# Shaping a minibinder against a thioredoxin-like fold

Target, a thioredoxin-like fold domain-containing protein from Candidatus Altarchaeota: MVKLILYTGTNCPKCPAAHEIVEEVANELGLVYDRDYVVKNIDEEEVMIEALQYQIASTPAIVINDEAVFIAEVPTKEELLDKLKN

Starting binder, 74 residues: MSKEEKKEEGRRAYEKAKRVFEKNGVELEELDMTKEEFIEAFEEKLEENNEGLSESSFAIEMYLAYLEAQKENQ

The predicted pose of the binder on its target:
Amino acid sequence: MVKLILYTGTNCPKCPAAHEIVEEVANELGLVYDRDYVVKNIDEEEVMIEALQYQIASTPAIVINDEAVFIAEVPTKEELLDKLKN
Amino acid sequence: MSKEEKKEEGRRAYEKAKRVFEKNGVELEELDMTKEEFIEAFEEKLEENNEGLSESSFAIEMYLAYLEAQKENQ
Repeated sequence: MVKLILYTGTNCPKCPAAHEIVEEVANELGLVYDRDYVVKNIDEEEVMIEALQYQIASTPAIVINDEAVFIAEVPTKEELLDKLKN
Repeated sequence: MSKEEKKEEGRRAYEKAKRVFEKNGVELEELDMTKEEFIEAFEEKLEENNEGLSESSFAIEMYLAYLEAQKENQ
């Protein structure tokens, strides 16, 4: 079972690229939005508090199965696929 | 982004920092920083490279910096 969260933010120039990579990978693996992955805006207060629990202080950030695996970077498609295989 | 917009964003970041600290049982006054100094630090960071600093990410960063300082004083 996969649980992926992409944290984005306001004025985040790297965030559109990270979002595109997540969508490409989700399409390839058949991941369903809101069931297997979600995109959240860190500037919403509840999201900010959630991201704090992962010690995320920069966007974009990707959490997979409760582990922050990419922070302040856009992974390659291959890097993201590799993280999802395990 | 105008000077006034950056300052207003800095004020929102300050209010979010208060909520982050309060959520963790800590008064924001324990961060040795006035409101004006906080806002100025936020504005300065925005001006450095304009790389998508957010109100929330800065608030979290300041709390994590506070925690690190507490470990050193332990």

The target site spans a helical stretch (E45, M48, I49, A51, L52, Q53) and loops (T10, N11, P13, I42, D43, Q55 to S58). The binder faces it with helix 1, helix 3 and the loop preceding helix 3. All structures and binding effects here are a model's estimates, and none has been measured. Each trial alters the working design, the best so far, and is compared with it.

## Helix 3 and the preceding loop

Q: Is A to Q at position 59 predicted to make binding tighter or looser?

A: Much looser. Binder A59, in helix 3, only grazes target M48, and with glutamine the model cannot place the binder confidently. There may be too little room for a long polar side chain.

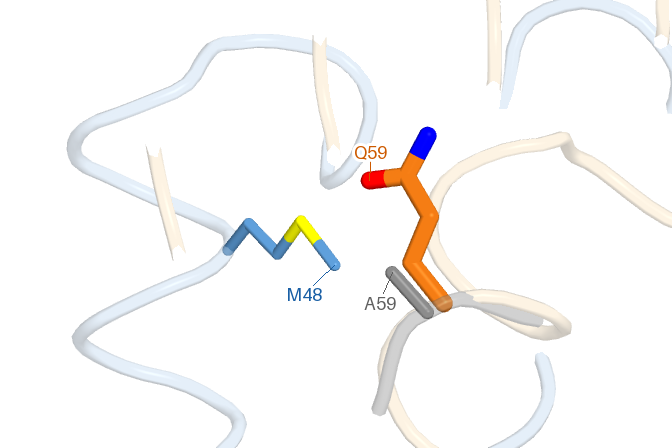
A to Q at position 59 beside target M48, with the old side chain gray, the new one orange and target residues blue. Throughout, dashed lines are the polar contacts of just the one model drawn; the discussion ignores those that don't recur across predictions.

Q: Briefly, what does G to A at position 52 do to predicted binding?

A: It improves it, and the swap joins the working design. The loop glycine made a backbone hydrogen bond with target N11. Alanine instead packs on target P13, while binder L53 picks up a bond to that asparagine. The methyl group plausibly adds nonpolar contact and steadies the loop.

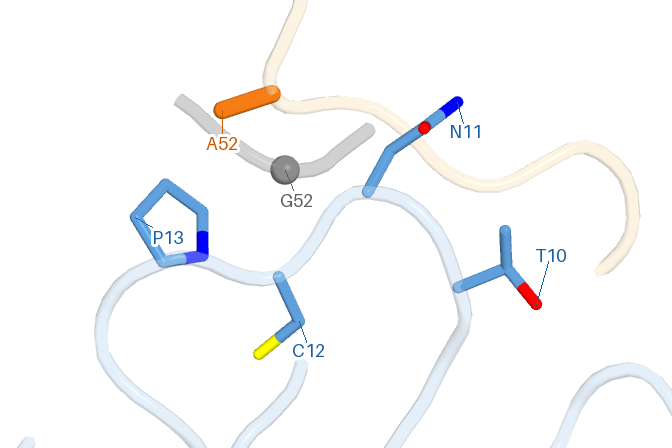
G to A at position 52, with target N11 and P13.

## Around target D43 and N11

Q: Would K to L at position 16 be worth keeping?

A: No, predicted binding falls sharply. Binder K16, in helix 1, forms a salt bridge with target D43, hydrogen-bonds to its backbone and lies against target M48. Leucine preserves only the methionine contact, so the missing amine probably matters.

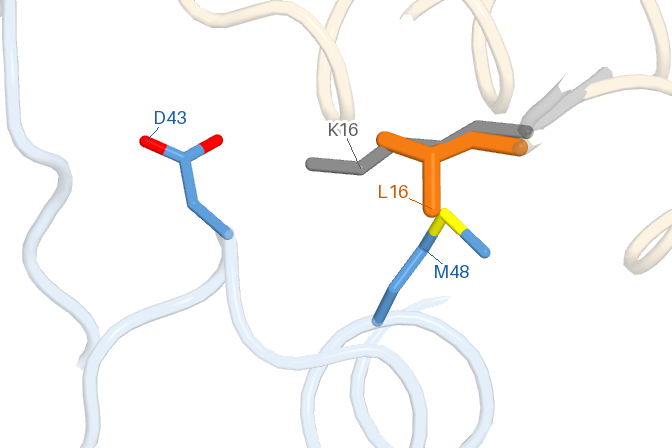
K to L at position 16, with target D43 and M48.

Q: Would you keep or drop A to M at position 52 with L to M at position 64?

A: Drop them; modelled binding suffers. Binder M52 reaches target N11 as well as P13, but binder L53 loses its hydrogen bond. In helix 3, binder M64 meets target Q55 as leucine did. Either swap could be responsible.

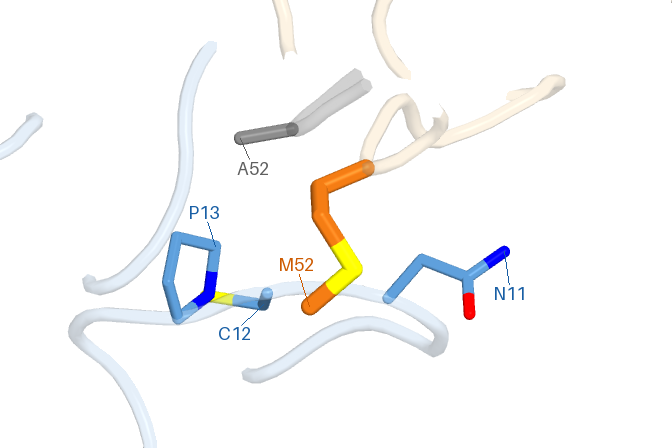
A to M at position 52, with target N11 and P13.

Q: With E to K at position 55 and S to R at position 57, would the binder lose grip?

A: Yes, its predicted grip loosens greatly. In helix 3, binder E55 skirted target D43, and binder S57 skirted target I42 and A57 to T59. The variant has no reliable placement. A positive charge near aspartate looks attractive, but arginine may crowd its neighbours; the effects cannot be separated.

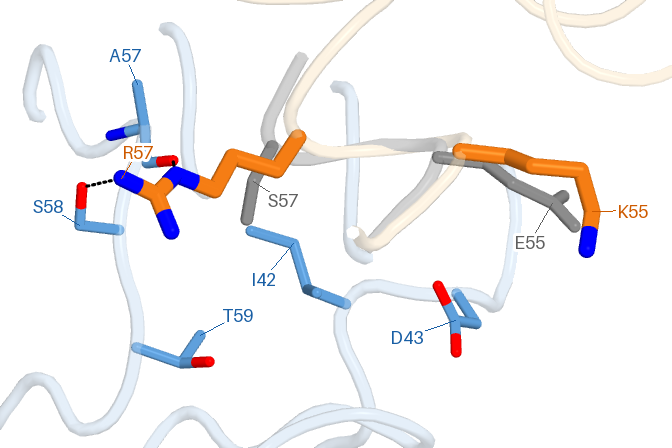
S to R at position 57 and E to K at position 55, with target I42, D43 and A57 to T59.

Q: Could A to V at position 52 weaken the interaction?

A: Unlikely; it is expected to stay similar, so alanine remains. Valine touches target N11 as well as P13, and the backbone bond to that asparagine passes from binder L53 to E51. The extra bulk seems to bring no net gain.

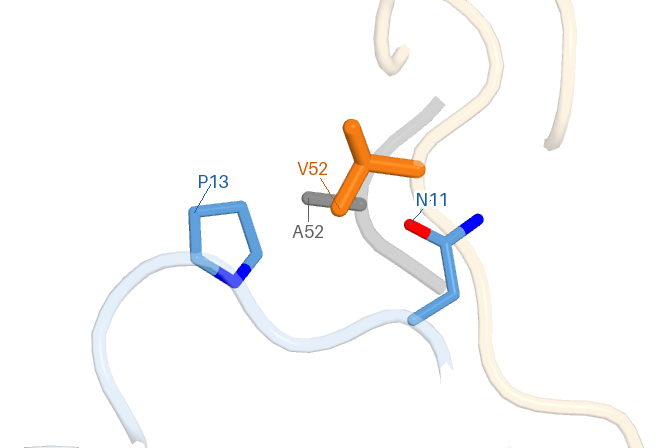
A to V at position 52, with target N11 and P13.

Q: Does S to K at position 54 with Y to I at position 63 tighten or loosen predicted binding?

A: It loosens it severely. Binder S54, in the loop, hydrogen-bonded to target D43, and binder Y63, in helix 3, rested on target L52. No convincing complex emerges. Losing either the short hydroxyl donor or the broad ring could explain this.

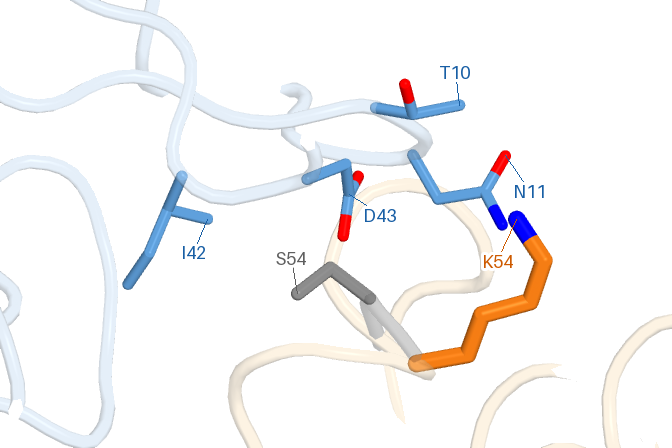
S to K at position 54, laid onto the earlier design's pose, with target N11, I42 and D43.

## Helices 1 and 3 along the target's helix and loops

Q: In short, how does K to Y at position 16 affect binding?

A: It impairs predicted binding heavily. Lysine's contacts with target D43 and M48 give way to an uncertain docking. Like leucine, tyrosine lacks a flexible chain ending in an amine, which this spot appears to favor.

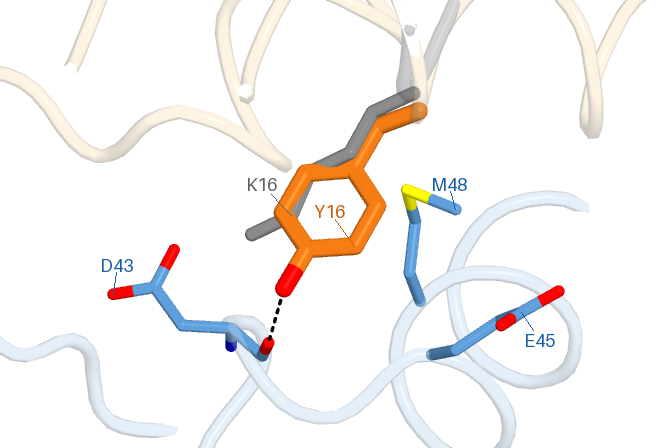
K to Y at position 16, with target D43, E45 and M48.

Q: Is V to F at position 20 worth adopting?

A: No, computed binding declines. Binder V20, in helix 1, packs on target M48 and L52, and phenylalanine also reaches target I49. However, binder K16 loses its salt bridge, binder S56 a backbone bond to target D43, and binder I60 its contact with target I56. The ring probably displaces its surroundings.

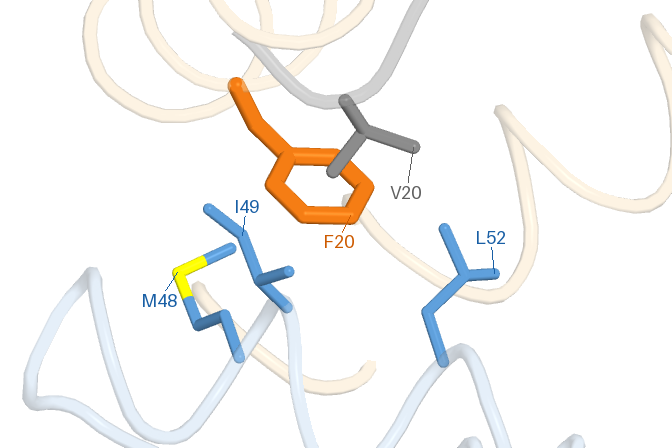
V to F at position 20, with target M48, I49 and L52.

Q: Would you keep or drop S to A at position 57?

A: Keep it; predicted binding improves, and the working design is updated. Serine only brushed the target loop, whereas alanine packs against the target's own A57. Binder I60 gains contact with target A51 and binder E55 a backbone bond to target D43, though binder L53 loses its bond. A small, helix-friendly, nonpolar residue apparently seats better.

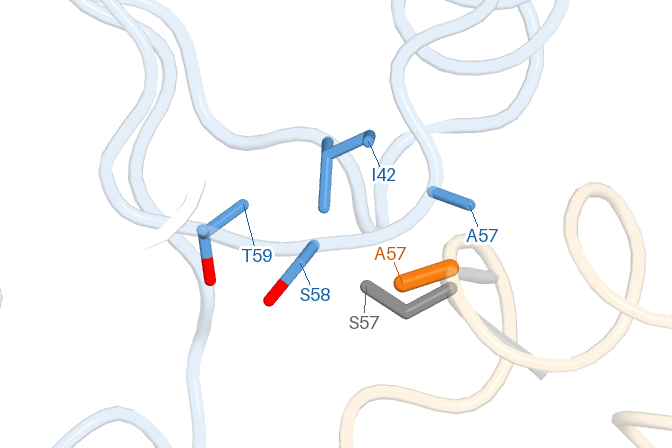
S to A at position 57, with target I42 and A57 to T59.

Q: Would K to H at position 23 cost the binder grip?

A: No, its modelled grip tightens, and the swap is carried forward. In helix 1, histidine retains lysine's packing on target I49 and adds a hydrogen bond to target Q53. A ring offering both a flat face and polar nitrogens likely suits these mixed neighbours.

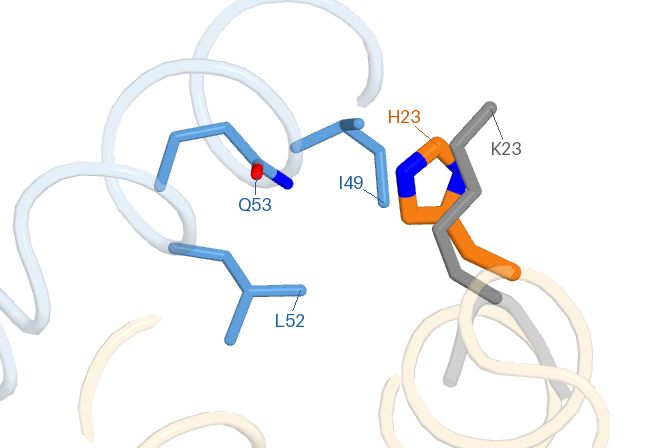
K to H at position 23, with target I49, L52 and Q53.

## The N11 loop and the length of helix 3

Q: Could E to Q at position 9 with E to P at position 55 weaken the interaction?

A: Unlikely; they are predicted to strengthen it, and both enter the working design. In helix 1, binder Q9 hydrogen-bonds to target N11, which glutamate hardly reached, and binder L53 also bonds to that asparagine again. Proline gives up the backbone bond to target D43 but removes a nearby like charge, and can suit a helix's first turn. Neither swap can take sole credit. Binder K16 loses its salt bridge, suggesting that this contact is dispensable here.

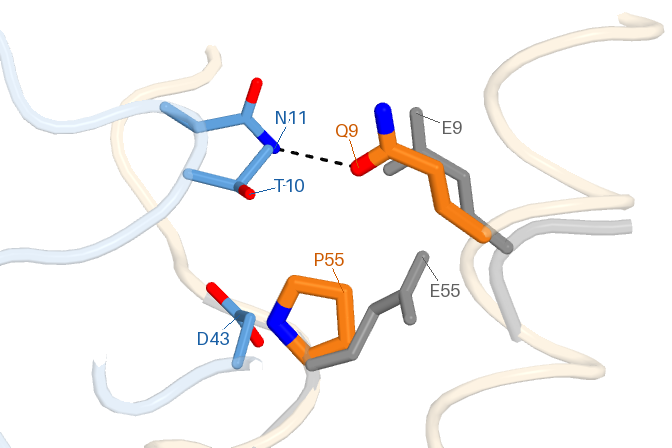
E to P at position 55 and E to Q at position 9, with target T10, N11 and D43.

Q: Is binding expected to be tighter or looser with M to L at position 1 and L to V at position 64?

A: Far looser. The binder's first residue goes from grazing target N11 to no lasting contact, while binder V64 still touches target Q55. The contacts do not explain the drop, although valine is a poorer helix former than leucine.

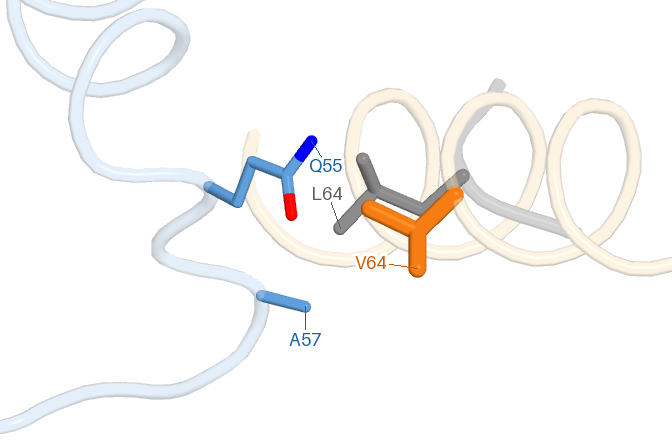
L to V at position 64, with target Q55 and A57.

Q: Briefly, what do L to N at position 53 and A to V at position 57 do?

A: They greatly impair predicted binding. Binder N53 lacks leucine's backbone bonds to target N11, and binder Q9 and A52 lose their contacts too. Binder V57 touches target I42 and S58 as well as A57. Valine might wedge the loop away, or asparagine might reshape it.

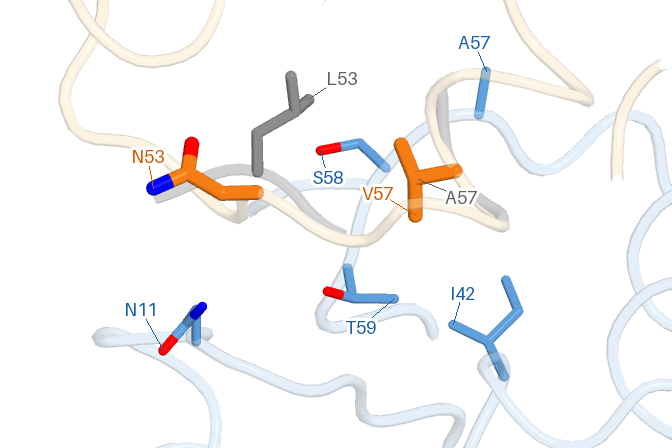
A to V at position 57 and L to N at position 53, with target N11, I42, A57 and S58.

Q: Would E to Q at position 51 with L to P at position 64 be worth keeping?

A: No, computed binding drops steeply. Binder loop position 51 only skims target N11 either way. Proline loses the contact with target Q55, and binder Y63 leaves target L52. A disrupted helix 3 is the likelier cause, though neither swap is tried alone.

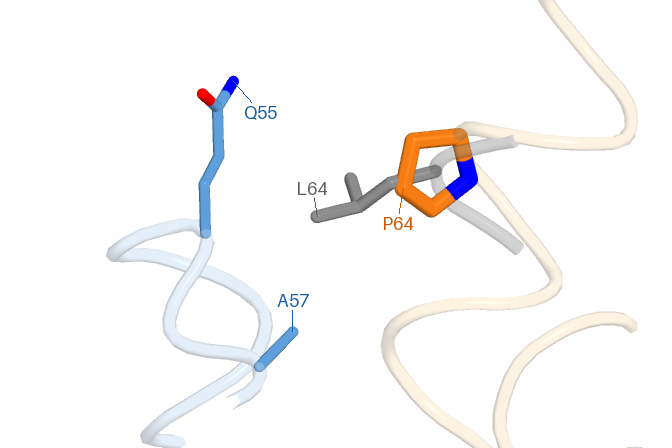
L to P at position 64, with target Q55 and A57.

## The patches at target M48 and P13

Q: Would you keep or drop V to I at position 20?

A: Either way; predicted binding hardly shifts, so valine stays. Both pack on target M48 and L52. This spot seems to accommodate one extra carbon more readily than a ring.

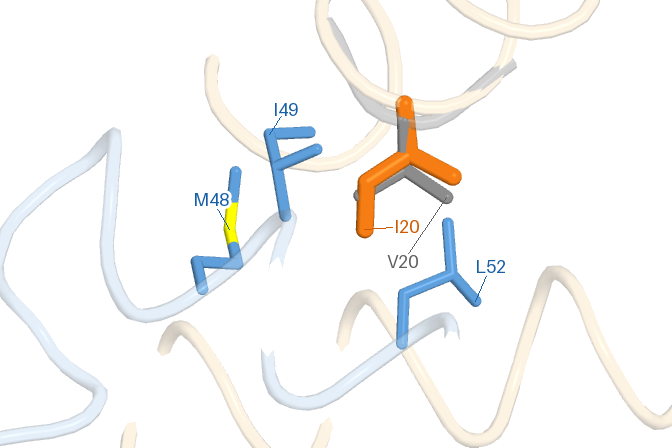
V to I at position 20, with target M48, I49 and L52.

Q: Would A to I at position 52 with A to P at position 59 loosen the grip?

A: Yes, the model predicts so. Isoleucine still meets target P13, but binder Q9 and L53 lose their bonds to target N11. Proline loses alanine's faint contact with target M48. Bulk in the loop or strain in helix 3 could be responsible.

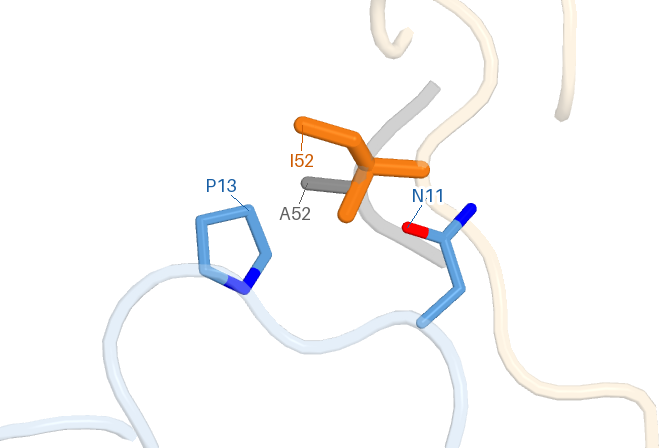
A to I at position 52, with target N11 and P13.

## What this target wants

The best design overall: MSKEEKKEQGRRAYEKAKRVFEHNGVELEELDMTKEEFIEAFEEKLEENNEALSPSAFAIEMYLAYLEAQKENQ

It carries Q9, H23, A52, P55 and A57, and is predicted to bind far better than the start, with a confidently modelled interface.

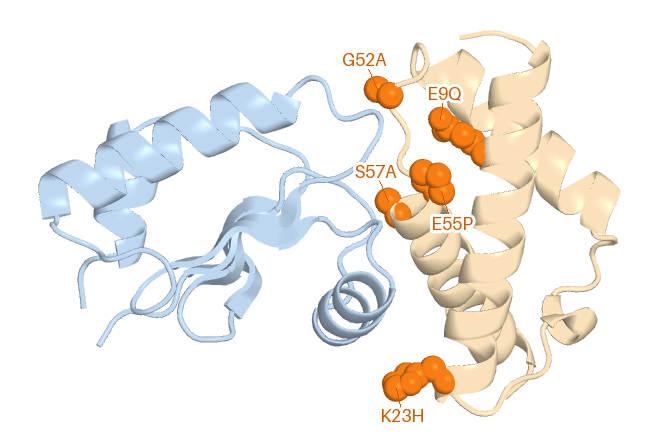
The final complex, target pale blue and binder pale orange, with side chains that differ from the start as orange spheres.

The predictions favor a nonpolar core over target M48 and L52, supplied by binder I60, Y63 and valine or isoleucine at 20, with binder L64 against target Q55. Small binder residues suit the close approaches: alanine or valine at 52, and alanine at 57 and 59.

Around this core, the favored design places polar partners. Binder K16, S54 and S56 hydrogen-bond to target D43, binder R19 pairs with target E45, and binder H23 bonds to target Q53. Binder Q9, introduced together with P55, joins the L53 backbone in holding target N11.

The predictions argue against replacing binder K16 with leucine or tyrosine, or putting phenylalanine at 20 or glutamine at 59. Bulk at 52 or 57, proline at 59 and replacements for L64 also look risky, though that evidence comes from paired swaps.